# Editing a minibinder against a glycine cleavage system H protein

The starting design was a 92-residue minibinder that set three helices against the strands and loops of the glycine cleavage system H protein from a Gammaproteobacteria bacterium. All structures and outcomes described here were computed, and none was measured in a laboratory.

Target sequence: MSAVKFTKDHEWILMQDDGIGVIGITDYAQDQLGELVYVELPEIDKELSGGSDAVVIESVKAAGEVKAPVSGTVVAVNEALADEPEKVNNDPMGDGWFIKMRITDTSELDDLMDEDAYKEYTDDL

Starting design: SNLEMFYFFYFRLSEAIDRVMKSGMSRAEKHRELLRIAKIAENGIELYERYLEELRASPGATREEIEFAETRIVLLKEVHERAMRLAEELGQ

Predicted structure:
Amino acid sequence: MSAVKFTKDHEWILMQDDGIGVIGITDYAQDQLGELVYVELPEIDKELSGGSDAVVIESVKAAGEVKAPVSGTVVAVNEALADEPEKVNNDPMGDGWFIKMRITDTSELDDLMDEDAYKEYTDDL
Amino acid sequence: SNLEMFYFFYFRLSEAIDRVMKSGMSRAEKHRELLRIAKIAENGIELYERYLEELRASPGATREEIEFAETRIVLLKEVHERAMRLAEELGQ
């Protein structure tokens, strides 16, 4: 059973079997952003380095980017977000996922926060 | 650019309209795509209008925040109107 990992920019990644990670933003992040109005997903097969911009989002308050937590290749995108960006607000850790990536270097996950560390990090914000 | 980052939604919908009109799609396909783009713009407008109402009711809201929301609404209304006008022309 894989544990979820988090970045300081409030992205999460959950590893599935086959070396594929599911990526989204946390409940904290969607609450800070406000209601999403637009999501631009990357193309399938795009190669991303850890920390690079993966998804462009616009909320009622701001526009910004969701970064890839680790390096890999995009293998799936959540197409529902094109018509229903509010899924990110309503279920950020479930139906509101953005992309799936095949991860190039799983050792990069060791630099990310686990759930307890992330909770402590957000408690200080 | 910074301008594109502030108004990304508007620019991407405007580009989407252009791509539809320049495409090899049939008139019926273009009509459907333009109505889809208009619906996406309409949904964004509703969210920005609710947010603008909240800002105007908030004693802490700045003029800049209000003007930013107002500008986004104006831009999305222009895209919505353009998509609807083109769809109507194709439906005739």

On binder helix 1, F8 lay against target Y38, E40 and V56, while F9 covered target V37, Y38 and E58 and hydrogen-bonded to E58 through its backbone. Binder R12 rested on target Y38 and paired with target E40.

On helix 2, R36 and R50 formed salt bridges with target D83 and E35, respectively. Binder L47 touched target E35 and V37, and binder Y48 and Y51 gathered around target V60. From helix 3, R72 reached target E58. Each mutant was compared with the baseline, meaning the best design up to that point.

## R72Q

Replacing binder R72 with glutamine was disfavored by the calculation. The arginine had formed a salt bridge with target E58 and hydrogen bonds to the backbone of target S59 and V60. Glutamine is shorter and uncharged, so it probably could not sustain that network, although the mutant gave no reliable structure to confirm this.

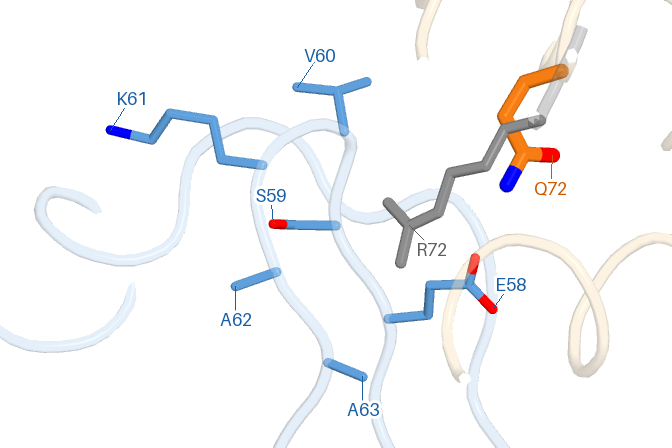
R72Q is shown with the old side chain in gray, the new one in orange, and target residues, including E58, S59 and V60, in blue. Each close-up shows one of several predicted models, with close polar atoms joined by dashes; only those that persist from model to model count as bonds in the text.

## F6Y, L47Y and R50K

The mutant combining F6Y, L47Y and R50K was expected to be a much weaker binder. In the baseline, F6 had grazed target E58, L47 had rested on target E35 and V37, and R50 had paired with E35. The edits added a hydroxyl, introduced a bulky ring and shortened a charged side chain. No dependable binding geometry emerged, and the blame could not be divided among them.

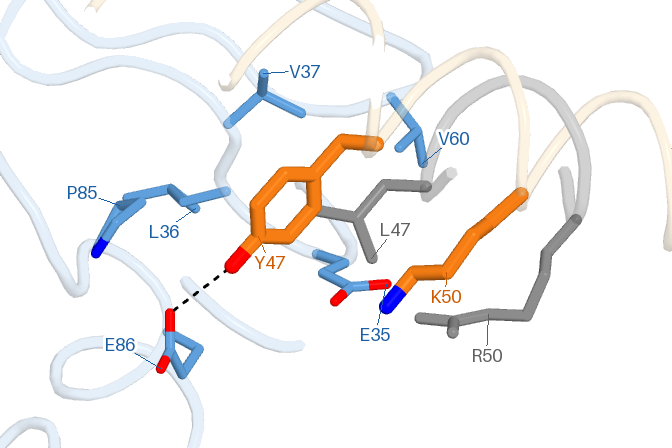
L47Y and R50K are shown near target E35, L36, V37 and V60.

## Y48L

Y48L, on helix 2, was predicted to be neutral. Leucine kept the contact with target V60 but gave up the tyrosine's packing against target V37 and its hydrogen bonds to target E58 and the S59 backbone. Binder F6 gained a contact with target A63, which may have offset the losses. The starting design remained the baseline.

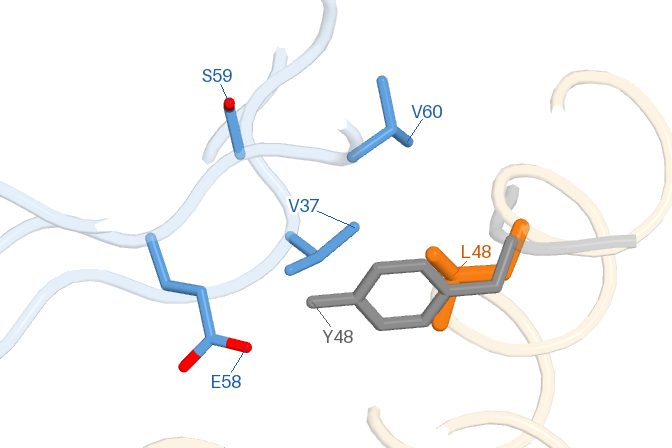
Y48L is shown beside target V37, E58, S59 and V60.

## R72Y

The R72Y mutant was inferior by the score. It could not be placed on the target with confidence, so its contacts were unknown. Tyrosine, like glutamine, lacks the charge to pair with target E58, and together the two results suggested that this site favored arginine's charge and hydrogen-bond donors.

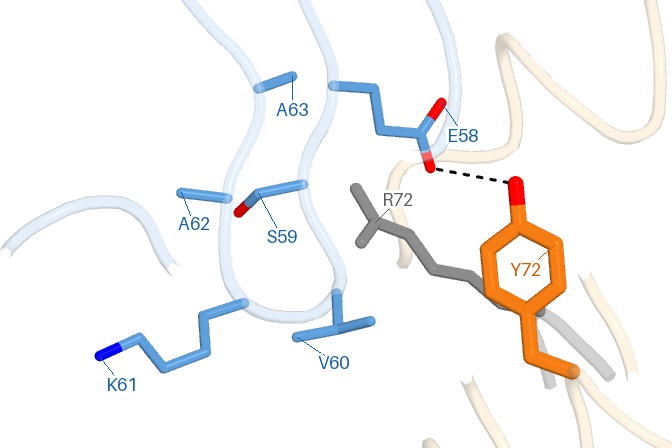
R72Y is shown with the target stretch from E58 to A63.

## L47A

The calculation strongly favored L47A, on helix 2, and this mutant became the baseline. Leucine had touched target E35 and V37, whereas alanine touched only E35. A lost contact does not by itself explain such a large gain. One possibility is that leucine crowded this spot and a methyl group let the helix settle more comfortably.

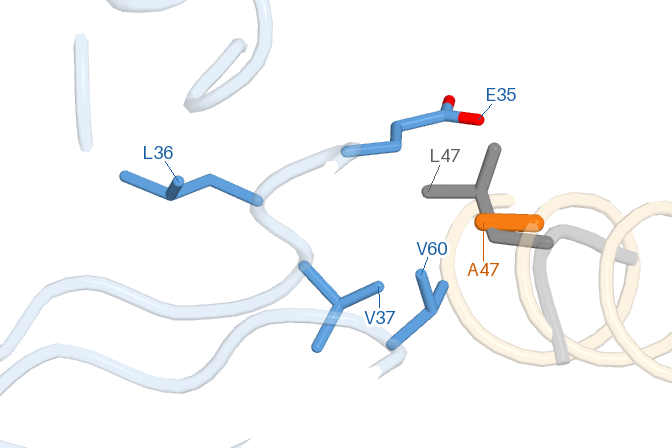
L47A is shown near target E35, L36, V37 and V60.

## Y48L with A47 in place

On the new baseline, Y48L was predicted to be deleterious and was not kept. As before, leucine held on to target V60 while losing target V37 and the hydrogen bonds to E58 and the S59 backbone. This time no contact appeared elsewhere. With binder position 47 no longer reaching V37, the tyrosine may have mattered more, an example of how an edit's cost can depend on its neighbors.

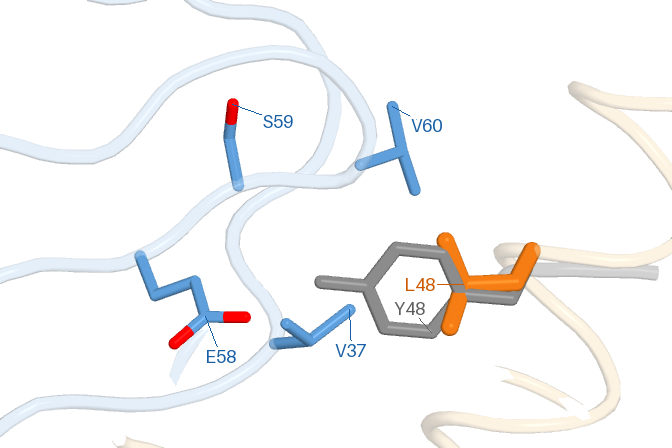
Y48L is shown among target V37, E58, S59 and V60.

## R36H

R36H, on helix 2, left the score essentially unchanged. The salt bridge with target D83 gave way to a hydrogen bond and packing against the same residue. Either kind of polar partner apparently suited this aspartate, and the baseline retained R36.

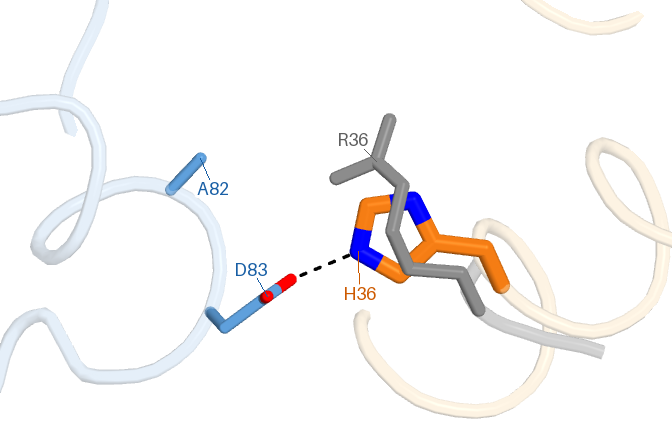
R36H is shown next to target A82 and D83.

## A47Y

A47Y was strongly disfavored by the calculation. Alanine had fitted against target E35, but with tyrosine there was no trustworthy model of the complex. Alanine now ranked above both leucine and tyrosine at this position, consistent with a space too tight for large side chains. A47 stayed.

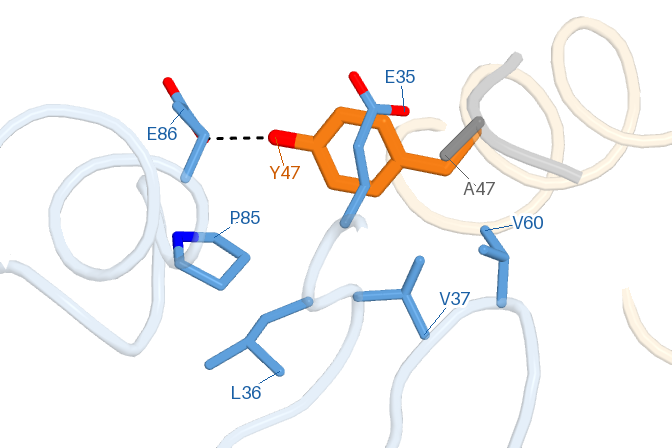
A47Y is shown with target E35, V37, P85 and E86.

## F68Y

With F68Y, on helix 3, the design was expected to be a stronger binder, and the edit was carried forward. Phenylalanine had made no consistent contact with the target. Tyrosine hydrogen-bonded to the backbone of target S59 and A62 and lay against V60, K61 and A62. The two side chains differ only by a hydroxyl, which plausibly anchored the ring to exposed backbone groups around this loop.

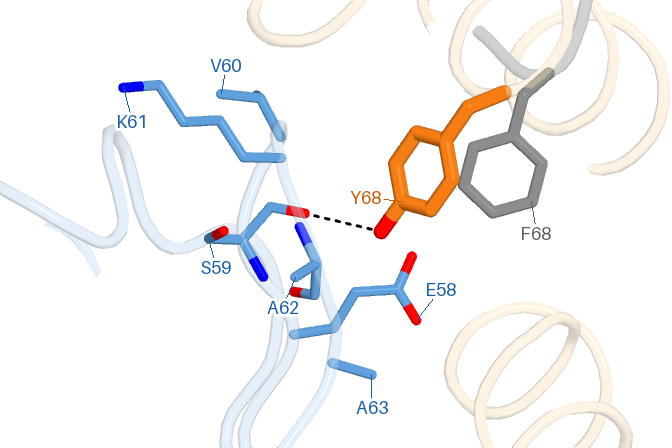
F68Y is shown alongside target S59, V60, K61 and A62.

## F8H

F8H, on helix 1, was inferior to the baseline by the score. Phenylalanine had spanned target Y38, E40 and V56, while histidine reached only Y38. Binder F9 also lost its packing against target E58, R12 its packing against target E40, and Y48 its hydrogen bond to the target S59 backbone. A more polar ring seemed a poor cover for this strand surface.

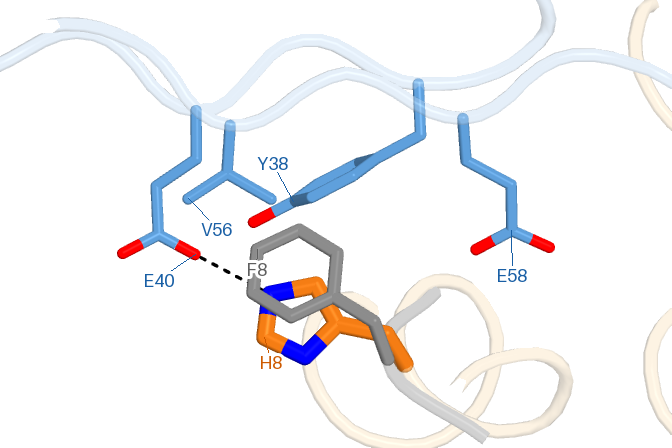
F8H is shown facing target Y38, E40, V56 and E58.

## F8P and I40R

Together, F8P and I40R were predicted to be beneficial, and both entered the baseline. Proline kept target Y38 and V56 and exchanged E40 for E58 and A63. On helix 2, isoleucine had only brushed target A82 and D83, whereas arginine hydrogen-bonded to the A82 backbone. Binder Y68 gained a hydrogen bond to the target A63 backbone, and F9 stopped packing against target E58.

Proline often disrupts helices, but its compact nonpolar ring appeared to be accommodated here. Neither edit could be credited alone.

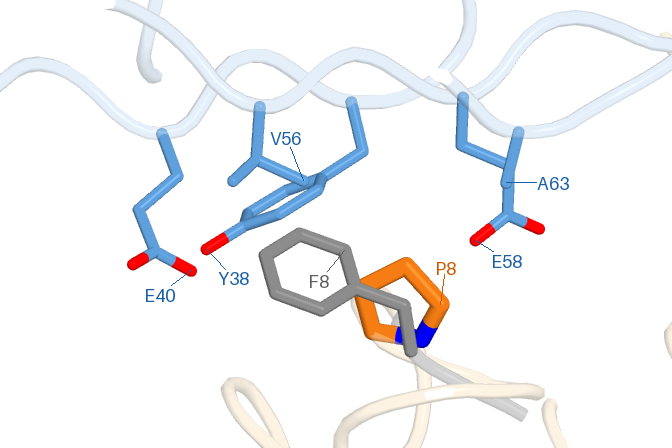
F8P is shown with target Y38, V56, E58 and A63.

## F6R

The calculation disfavored F6R, on helix 1, and the baseline stood. Phenylalanine had no lasting target contact, and arginine merely skimmed target A63. Binder R72 gained hydrogen bonds to the backbone of target S59 and V60, but Y48 and Y68 lost theirs to S59, and A47 left target E35. The cost therefore seemed indirect, perhaps arising from a shift in how the binder sat.

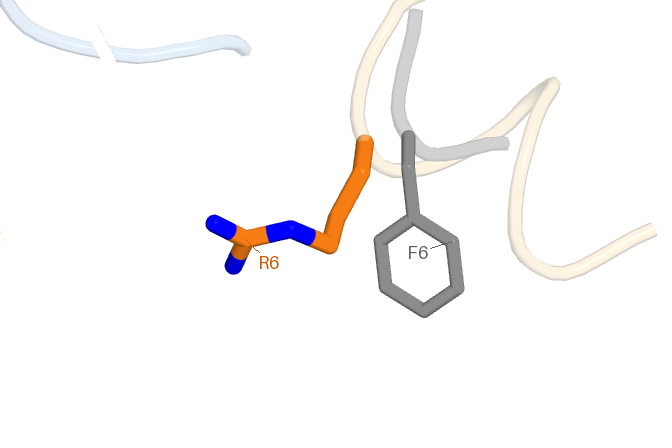
F6R is shown with no target residue close enough to be drawn.

## F6R, P8I and Y48L

The mutant carrying F6R, P8I and Y48L was superior by the score and became the baseline. Isoleucine retained proline's contacts with target Y38, V56 and E58 but not A63, while binder M5 newly settled against V56 and A63. Binder L48 kept only target V60, and R6 hardly reached E58. Binder R72 gained a hydrogen bond to the target S59 backbone, as Y68 lost its own along with its packing against target V60 and K61.

Neither F6R nor Y48L had helped alone. Isoleucine suits a helix better than proline and may have outweighed their costs, but no mutant isolated that edit, and the three may have acted together.

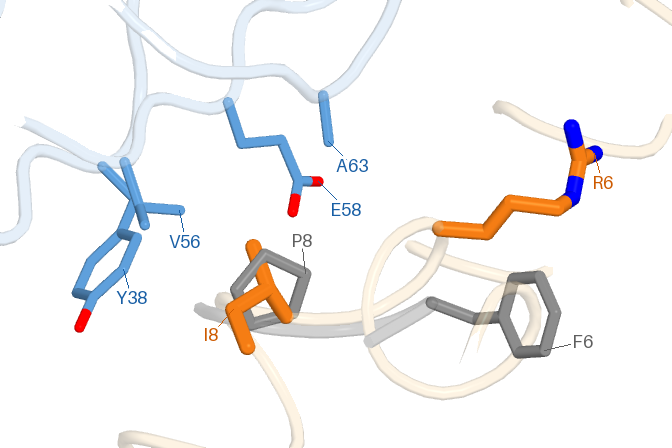
P8I and F6R are shown with target Y38, V56, E58 and A63.

## R40G

R40G was predicted to be neutral and was not adopted. Glycine lost the hydrogen bond to the target A82 backbone, and binder R36 ceased to pack against target D83. These contacts apparently contributed little in this background.

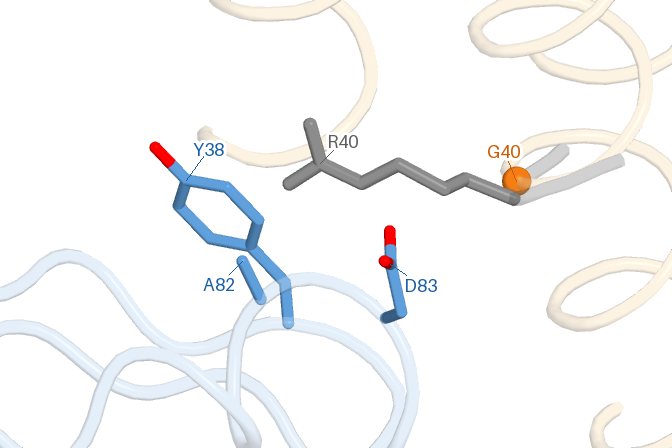
R40G is shown with target Y38, A82 and D83.

## I8V and F9L

The calculation neither favored nor disfavored I8V with F9L, so the baseline was unchanged. Valine still covered target Y38, V56 and E58 and added a hydrogen bond from its backbone to E58. Leucine preserved phenylalanine's packing against target V37 and Y38 and its backbone hydrogen bond to E58. Somewhat smaller nonpolar side chains seemed able to do the same work.

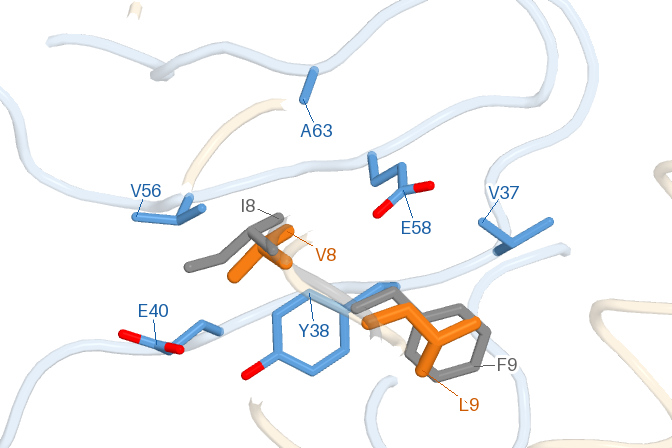
I8V and F9L are shown against target V37, Y38, V56 and E58.

## Y51W

The Y51W mutant, edited on helix 2, was expected to bind about as well as the baseline and was not carried forward. Tryptophan maintained the packing against target V60 and K61 and added a hydrogen bond to the V60 backbone. The backbone of binder I8 also gained one to target E58. These extra bonds brought no clear advantage, for reasons the contacts did not reveal.

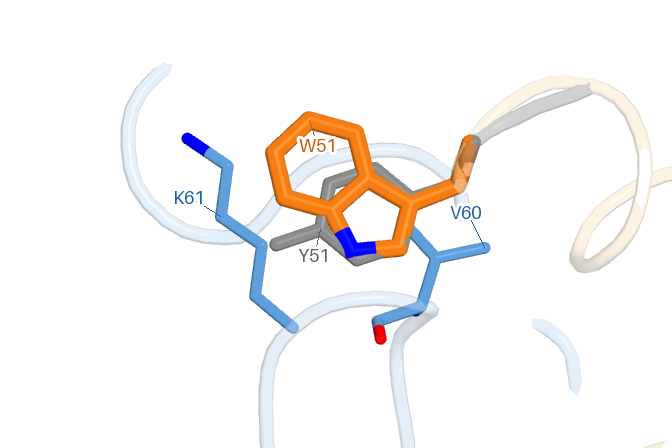
Y51W is shown beside target V60 and K61.

## The resulting design

The best design overall carried F6R, F8I, I40R, L47A, Y48L and F68Y relative to the start. It was far superior to the starting design by the score, and its interface was predicted with confidence.

Final design: SNLEMRYIFYFRLSEAIDRVMKSGMSRAEKHRELLRIAKRAENGIEALERYLEELRASPGATREEIEYAETRIVLLKEVHERAMRLAEELGQ

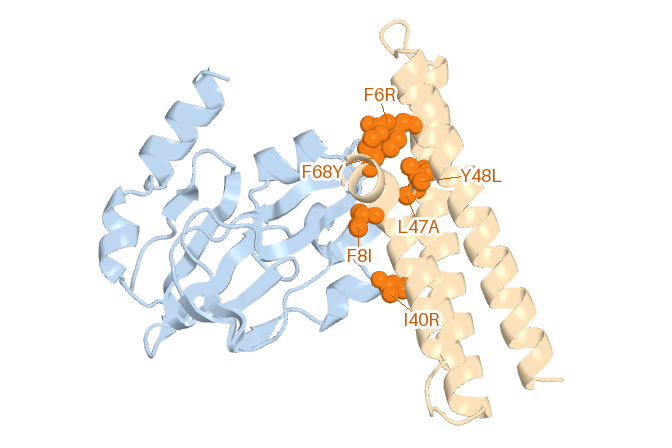
The whole final complex is shown with the target in pale blue, the binder in pale orange, and side chains that differ from the start as orange spheres.

## What this target wants from a binder

The predictions favored nonpolar side chains at binder positions 5, 8 and 9, covering the target strands around V37, Y38, V56 and A63. Aromatic rings were not required at 8 or 9. Around this patch, binder R12, R50 and R72 paired with target E40, E35 and E58, respectively. The evidence was clearest for R72, since R12 was never edited and R50 never alone.

Alanine was preferred at binder position 47, where it gave the largest gain from a single edit. Near target V60, position 51 accepted tyrosine or tryptophan, while the choice of tyrosine or leucine at 48 depended on the surrounding sequence. Tyrosine was favored over phenylalanine at 68, although it was not among the main contacts of the final design. Positions 36 and 40 tolerated the changes tried.

The calculations argued against bulk at binder position 47, histidine at 8, arginine at 6 without accompanying edits, and an uncharged replacement for R72 opposite target E58.